Student: The target is tRNA (guanine-N(7)-)-methyltransferase from Bacillota: MRLRHRKWGDQFLQENTHLIKNKDNIDEEFISFINHENLRLEIGVGRGDFILQMALANPNVYFLGVEISGMALAIAGKKLLENEVKNVLLVNMDVHYLFEKMGKDRFDYIYLNFSDPWPKKRQHKRRLTYPTILNEYYEVLKNNGKVIFKTDNDLLFNDSVEYFKESKFVVESITYDYQNLDEDDKMTEYEKKFRGLNTTIKRIVARK
The starting nanobody, numbered sequentially, is: EVQLVESGGGLVQAGGSLRLSCVASGITIENSLNAWYRQPPGNERDWVATIVDGLTMYADSVKGRFTVSRDNAKNTLYLQMNSLEPEDTATYYCWDDDEDIWGQGTLVTVSS

A model of the two together, with the target as the first chain:
């Protein structure tokens, strides 16, 4: 059982509802945010390294970040506040609930960074690249919108190649050793660690 | 095998200082959330300080007196404790979130 620092995270979320929303406080700020033209989504924000760097590099783009871990989101939120970031909204909810609220044709990009690999066959339905959720991504993306998937995990990656090939997406690239970051890409602290250990980063780009 | 080993506890007079160390083996703590907790005699374990991603956070009772830090080259977490009070008497534990593991604890006794 986690001890008292969970209470810090919970208090942070409660005090910062202008930056972090949940299913119980969807409001006019949320609606205004998701109506921006240049909207991108990160699923599994973690502690916020990627979304922070992307938001700083792209001040005219709006980023929605979904994460079920309240503590991770509190840490991400603290980073955003300390950097005075205004083009990010974080949501503490199940991604399927978020999609229900978003409707269709909303995002230019969906980012999946180092998601849980769920290696046992009975767990594969939990993967963020599993066929059923790929269909949901397809619906919420705009025409020509893209899913960008990065992982260090070979098993997850190899299965995900097949998931994307069997989906409605047009697979634009499959990269087994992604060395040179595209201009519009940023590393997380986990990604820097893996590259420092010579662990290859695999990437799929798939378009609607 | 993943282990956290605390050291640096002992007896100190009120107003004094101690530095606790927590050496990690079997994991690299640089990118993890690490925390210090303490358990006063006859009481529950209570949060003291957290370090994660360049951020530090402190319980109100220790703000301004305690400093948490890491030395990534030594894979070691530290707690610098200044202006110690008898109420700081406790067994101090380090914790790693990624592995959800605790050290064995190190006893700090602050005499008046």
């Amino acid at each position: 059982m986690r001890l008292r620092h969970r209470k810090w995270g919970d208090q942070f979320l409660q005090e910062n509802t202008h930056l972090i929303k949940n299913k119980d406080n969807i409001d006019e700020e949320f609606i205004s945010f998701i109506n921006h033209e240049n909207l991108r989504l990160e699923i599994g924000v973690g502690r916020g390294d990627f979304i922070l760097q992307m938001a700083l590099a792209n001040p005219n783009v709006y980023f929605l970040g979904v994460e079920i871990s309240g503590m991770a989101l509190a840490i991400a939120g603290k980073k955003l506040l300390e950097n005075e970031v205004k083009n990010v909204l974080l949501v503490n909810m199940d991604v399927h609930y978020l999609f229900e609220k978003m409707g269709k044709d909303r995002f230019d990009y969906i980012y999946l960074n180092f998601s849980d690999p769920w290696p046992k066959k009975r767990q594969h339905k939990r993967r963020l690249t599993y066929p059923t959720i790929l269909n949901e991504y397809y619906e919420v993306l705009k025409n020509n919108g893209k899913v960008i998937f990065k992982t260090d995990n070979d098993l997850l990656f190899n299965d995900s190649v097949e998931y994307f090939k069997e989906s409605k997406f047009v697979v634009e690239s499959i990269t087994y050793d992604y060395q040179n970051l595209d201009e519009d890409d940023k590393m997380t602290e986990y990604e820097k660690k893996f590259r420092g250990l010579n662990t290859t980063i695999k990437r799929i780009v798939a378009r609607k | 095998e993943v282990q956290l080993v605390e050291s640096g506890g002992g007896l100190v007079q009120a107003g004094g200082s101690l530095r606790l160390s927590c050496v990690a083996s079997g994991i690299t703590i640089e990118n993890s959330l690490n925390a210090w907790y303490r358990q006063p005699p006859g009481n529950e374990r209570d949060w003291v300080a957290t370090i994660v991603d360049g951020l530090t956070m402190y319980a109100d009772s220790v703000k301004g007196r305690f400093t948490v830090s890491r030395d990534n080259a030594k894979n070691t977490l530290y707690l610098q404790m200044n202006s110690l009070e008898p109420e700081d008497t406790a067994t101090y534990y380090c914790w790693d979130d990624d592995e959800d593991i605790w050290g064995q604890g190190t006893l700090v006794t602050v005499s008046s």

Tutor: Every structure and effect here comes from computed predictions, not from measurement.

Student: Can you tell me whether D53E/D100K damages the interface?

Tutor: Yes, predicted binding suffers. The binder's Asp53, in CDR2, forms salt bridges with target Arg47 and Lys79, while Asp100 in CDR3 has no steady contact. The mutant has no reliable pose. Glutamate keeps the charge but may reach too far, though either replacement could be responsible. The starting design remains the baseline.

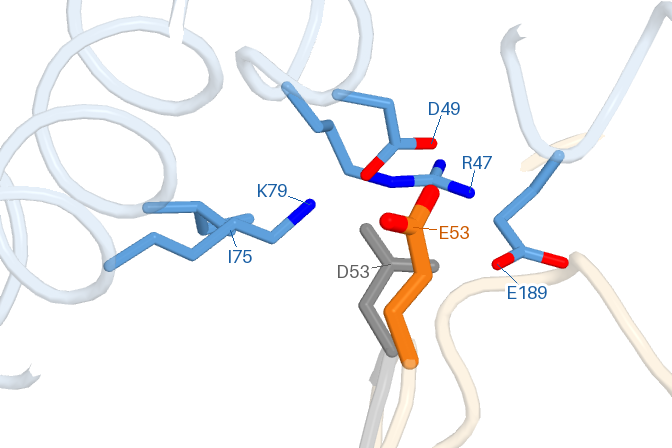
D53E overlaid on the earlier pose near target Arg47 and Lys79, with the old side chain gray, the new one orange and target residues blue. The close-ups each come from a single predicted structure, whose polar contacts are dashed; the text follows the consensus of the predictions, so the two can differ.

Student: Good or bad for binding: V52D/D97R?

Tutor: Bad, by prediction, and the model cannot place the mutant with confidence. The binder's Val52, in CDR2, rests against target Arg47 and Ile75, and its Asp97, in CDR3, pairs with target Arg2. Putting a charge beside isoleucine and turning an attraction into a repulsion could each hurt.

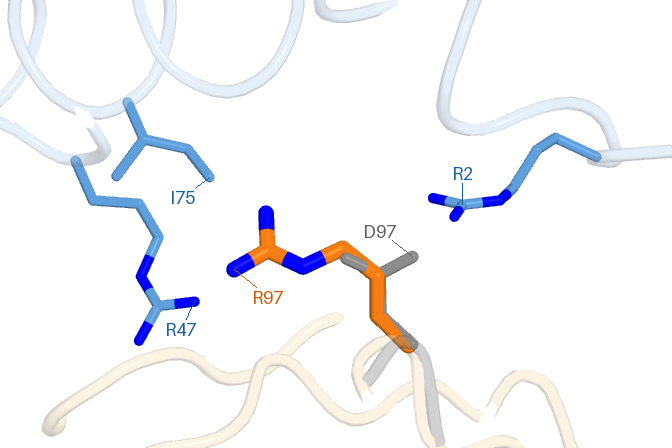
D97R overlaid on the earlier pose, with target Arg2, Arg47 and Ile75.

Student: Does the T28I/L33D/D97M mutant bind more tightly than the baseline?

Tutor: No, less tightly in the model, with no dependable pose. In the binder's CDR1, Thr28 has no lasting contact, while Leu33 grazes target His5, Arg47, Met71 and Ile75. Aspartate may suit that partly greasy patch poorly, and methionine at 97 cannot keep the salt bridge to target Arg2.

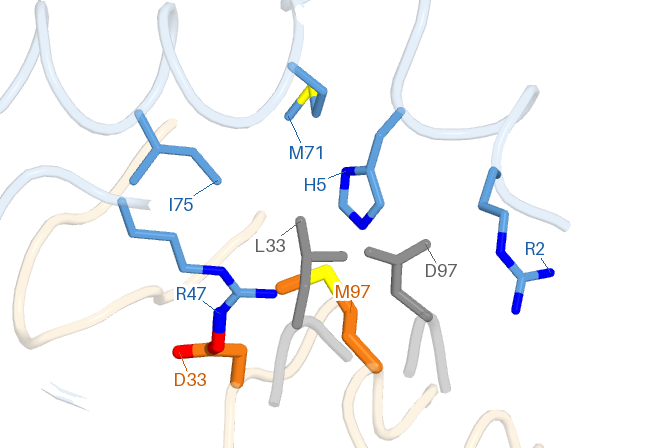
L33D and D97M, with target Arg2, His5, Arg47, Met71 and Ile75.

Student: Say whether D53E/W95Y/D97L raises binding.

Tutor: It doesn't; it lowers predicted binding, and the pose is uncertain. The binder's Trp95 and Asp97 both lie against target Arg2. The replacements shrink the ring and remove the charge there, while also lengthening Asp53, so I cannot single out a cause.

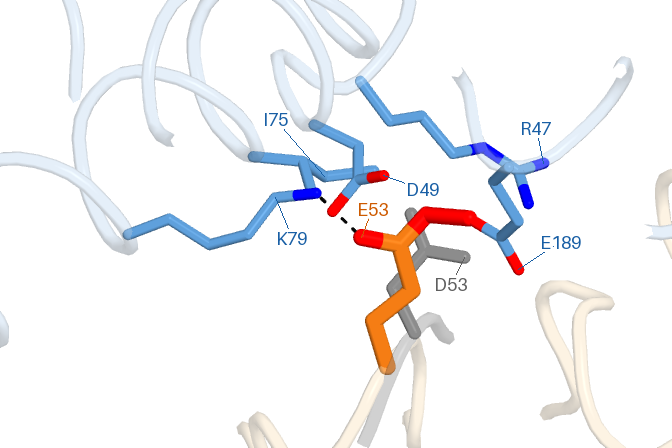
D53E, with target Arg47, Asp49, Ile75, Lys79 and Glu189.

Student: Does N31E/D97E/D98N harm the interface?

Tutor: No, binding is predicted to hold about level, so the baseline stays. The binder's Glu31 keeps the backbone hydrogen bond that Asn31 makes to target Arg47, a bond that needs no particular side chain. Glu97 gives up target Arg2 and only brushes Arg47, while Asn98 loses a faint touch on Arg47. The Arg2 bridge therefore seems dispensable here.

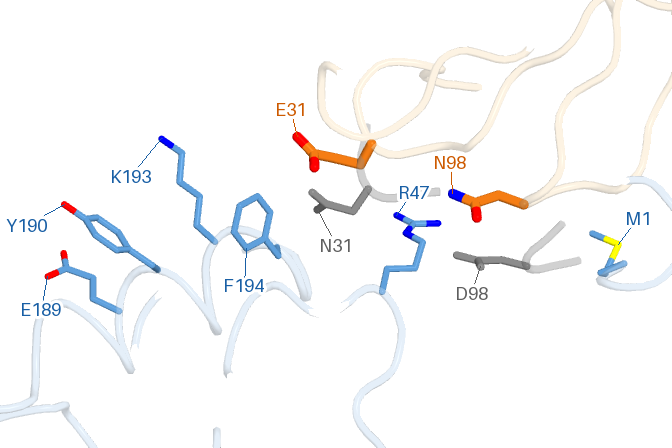
N31E and D98N, with target residues including Arg47 and Lys193.

Student: Is N31D/D97E/D100K good or bad for binding?

Tutor: Good, the model says, and it becomes the baseline. The binder's Asp31 keeps the backbone bond and adds a salt bridge to target Lys193. Glu97 trades target Arg2 for a bridge to Lys7 and contact with Met71, although the binder's new Lys100 sits near that same positive Lys7.

The pose shifts too. Binder Leu33 meets target Met71, Tyr37 meets His5, and Asp98 pairs with Arg47, while binder Trp47 leaves His5 and Val52 leaves Arg47. Better charge pairing may explain the gain, but no replacement is isolated.

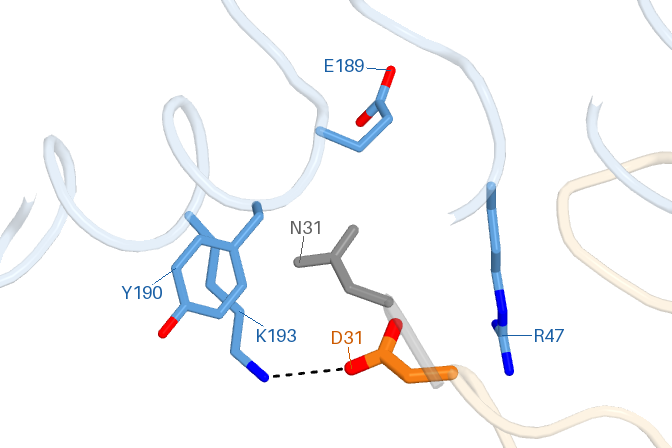
N31D, with target Arg47, Glu189, Tyr190 and Lys193.

Student: Does the T50N mutant bind more tightly than that?

Tutor: Yes, more tightly by prediction, so it is carried forward. Threonine and asparagine at this CDR2 position both just skim target Trp8. Elsewhere, binder Glu97 loses its bridge to target Lys7, and binder Lys100 is no longer close to that like charge. These contacts don't clearly explain the gain.

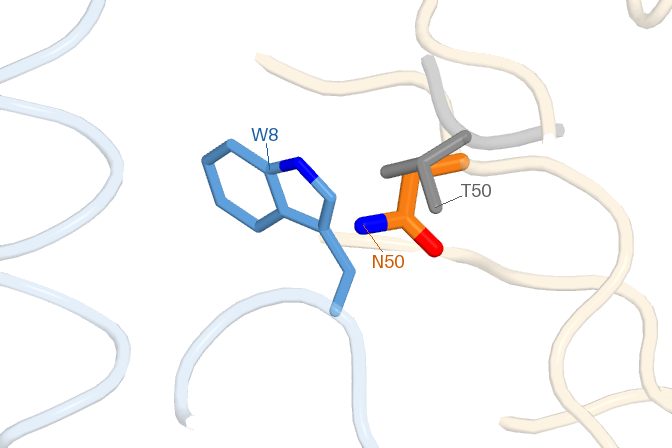
T50N, with target Trp8.

Student: Tell me whether D31A/L55N/M57R raises binding.

Tutor: It doesn't; predicted binding falls sharply, with no trustworthy pose. Alanine cannot keep binder Asp31's bridge to target Lys193. In CDR2, Leu55 lies along target Lys78 and Lys79, and Met57 against Trp8. Lysine stems and tryptophan rings offer nonpolar surface, so polar substitutes may fit badly, particularly an arginine near lysines.

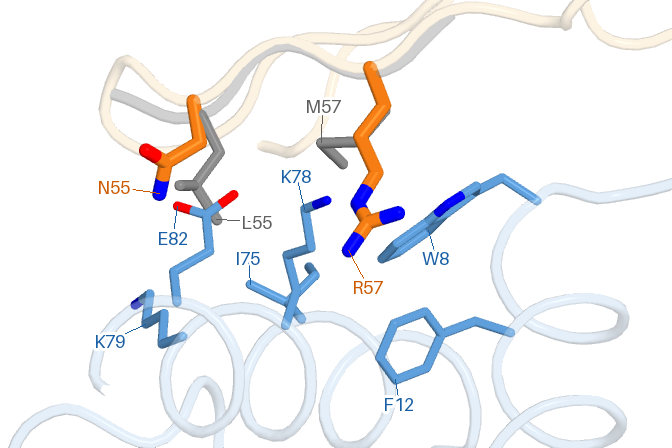
L55N and M57R overlaid on the earlier pose, with target residues including Trp8, Lys78 and Lys79.

Student: Would L33I/D53E damage the interface?

Tutor: Yes, binding likely suffers badly, and the model finds no convincing placement. The binder's Leu33 sits against target Met71 and Ile75, and Asp53 still bridges Arg47 and Lys79. Both replacements look conservative, but D53E has now appeared in three weaker mutants, which makes it the suspect without proving it.

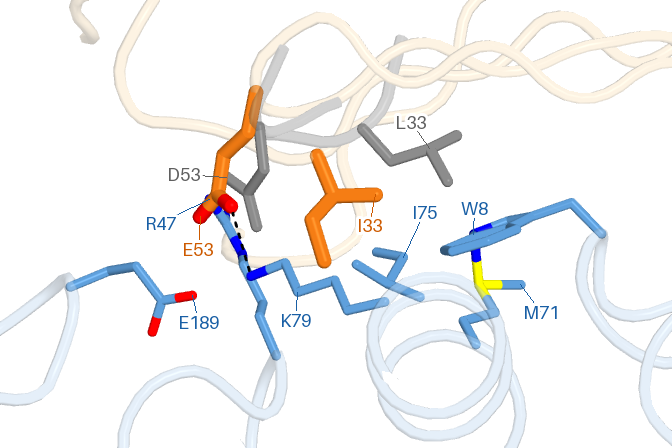
D53E and L33I, with target residues including Arg47, Met71, Ile75 and Lys79.

Student: Good or bad for binding: L33I/M57F?

Tutor: Good, as computed, and this is the new baseline. The binder's Ile33 keeps target Ile75 and exchanges Met71 for Trp8. Where Met57 reaches only target Trp8, Phe57 also contacts Phe12, Ala74 and Lys78, suggesting that a flat ring fills this hydrophobic patch better.

The pose moves: binder Asp46 pairs with target Lys7, Leu55 reaches Ile75, and Thr56 makes a backbone hydrogen bond to Lys78, while binder Trp102 leaves His5. The replacements share the credit, but Ile33 is evidently acceptable here, adding to the suspicion of D53E.

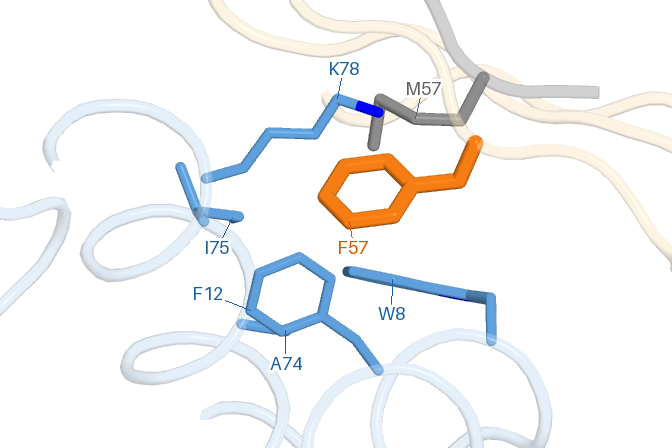
M57F, with target Trp8, Phe12, Ala74, Ile75 and Lys78.

Student: Does the D53K mutant bind more tightly than the baseline?

Tutor: No, far less tightly in the prediction, and without a credible pose. The binder's Asp53 is near the target's acidic Glu189, which might seem to invite a lysine. But lysine would face target Arg47 and Lys79 with a like charge, and losing those bridges probably matters much more.

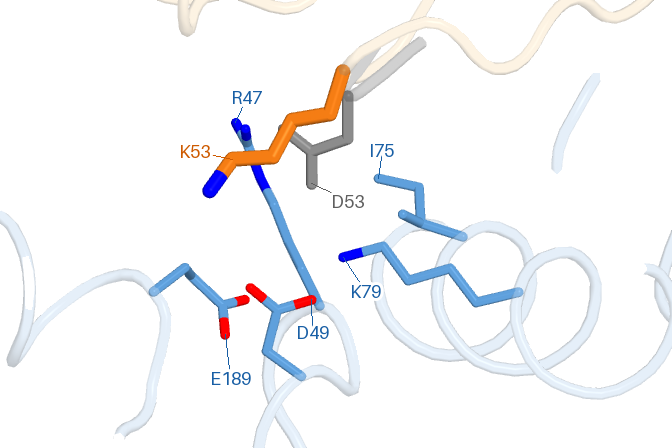
D53K overlaid on the earlier pose, with target residues including Arg47, Lys79 and Glu189.

Student: Say whether S32A/I33V/D53T raises binding.

Tutor: It doesn't; modelled binding drops steeply and the placement is unresolved. The binder's Ser32 only grazes target Arg47. Valine at 33 offers less surface to target Trp8 and Ile75, and neutral threonine at 53 cannot form salt bridges. Either of those losses could contribute.

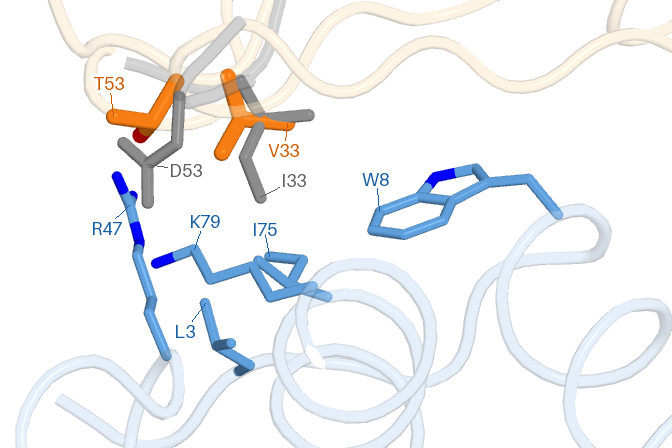
D53T and I33V overlaid on the earlier pose, with target residues including Trp8, Arg47, Ile75 and Lys79.

Student: Can you tell me whether I29L/S32H/N50T hurts the interface?

Tutor: No, it likely benefits binding, and it becomes the baseline. Binder position 29 has no steady contact before or after, and His32 loses serine's slight touch on target Arg47. Position 50 lies against target Trp8 with either side chain, so the contacts offer no explanation. Threonine's return undoes an earlier gain, so the preference there may depend on context, or the CDR1 replacements may outweigh it.

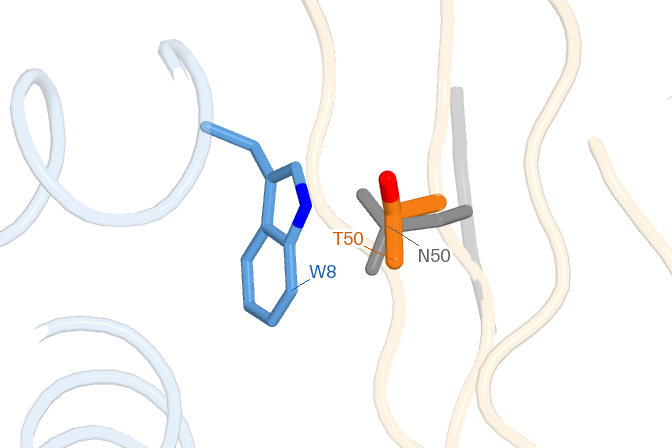
N50T, with target Trp8.

Student: Is L55V good or bad for binding?

Tutor: Neither, by prediction, so Leu55 stays. The shorter valine keeps target Lys78 and Lys79 but loses Ile75, which binder Phe57 now touches, perhaps compensating. Binder Glu97 also leaves target Met71, and binder Asp53 comes near the like-charged target Asp49.

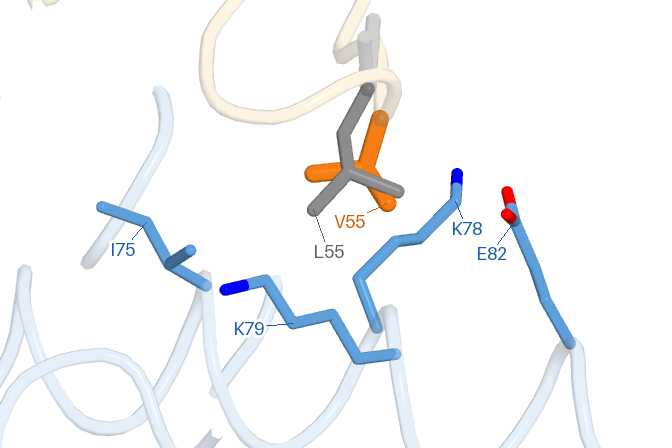
L55V, with target Ile75, Lys78, Lys79 and Glu82.

Student: Does the T50Y/D53V/T56E mutant bind more tightly than the baseline?

Tutor: No, it is expected to bind much less tightly, and no firm pose emerges. Tyrosine at binder position 50 may crowd target Trp8, and valine at 53 removes the charge facing Arg47 and Lys79. The binder's Thr56 bonds to target Lys78 through backbone, so glutamate's effect is unclear.

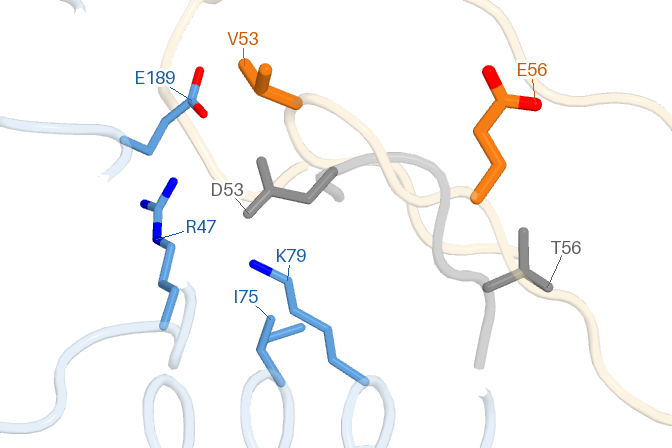
D53V and T56E, with target Arg47, Ile75, Lys79 and Glu189.

Student: Which design is best overall?

Tutor: The one carrying I29L/N31D/S32H/L33I/M57F/D97E/D100K, predicted to bind far better than the start, with a confidently modelled interface: EVQLVESGGGLVQAGGSLRLSCVASGITLEDHINAWYRQPPGNERDWVATIVDGLTFYADSVKGRFTVSRDNAKNTLYLQMNSLEPEDTATYYCWDEDEKIWGQGTLVTVSS

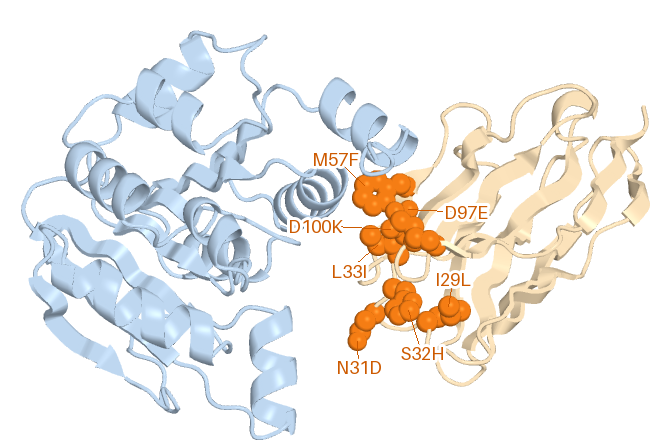
The final complex, with the target pale blue, the binder pale orange and side chains that differ from the start as orange spheres.

Student: What does this target want from a binder?

Tutor: The predictions favor a hydrophobic center bordered by acidic side chains. The binder's Ile33, Trp47, Val52, Leu55 and Phe57 cover the target's helical surface around Trp8, Phe12, Ile75 and Lys78. An aromatic ring suits position 57, leucine or valine serves at 55, and a small polar residue fits at 50.

Around them, binder Asp53 bridges target Arg47 and Lys79, Asp31 pairs with Lys193, Asp46 with Lys7, and Glu97 with Arg6. Binder Lys63 supplies the reverse pairing with target Glu15, and positions 31, 56 and 58 add backbone hydrogen bonds.

Above all, the predictions favor keeping Asp53: every mutant that replaces it fares worse, even with glutamate, though only lysine is tested alone. They also argue against charged or polar residues at 33, 52, 55 and 57, although that evidence comes from combined replacements.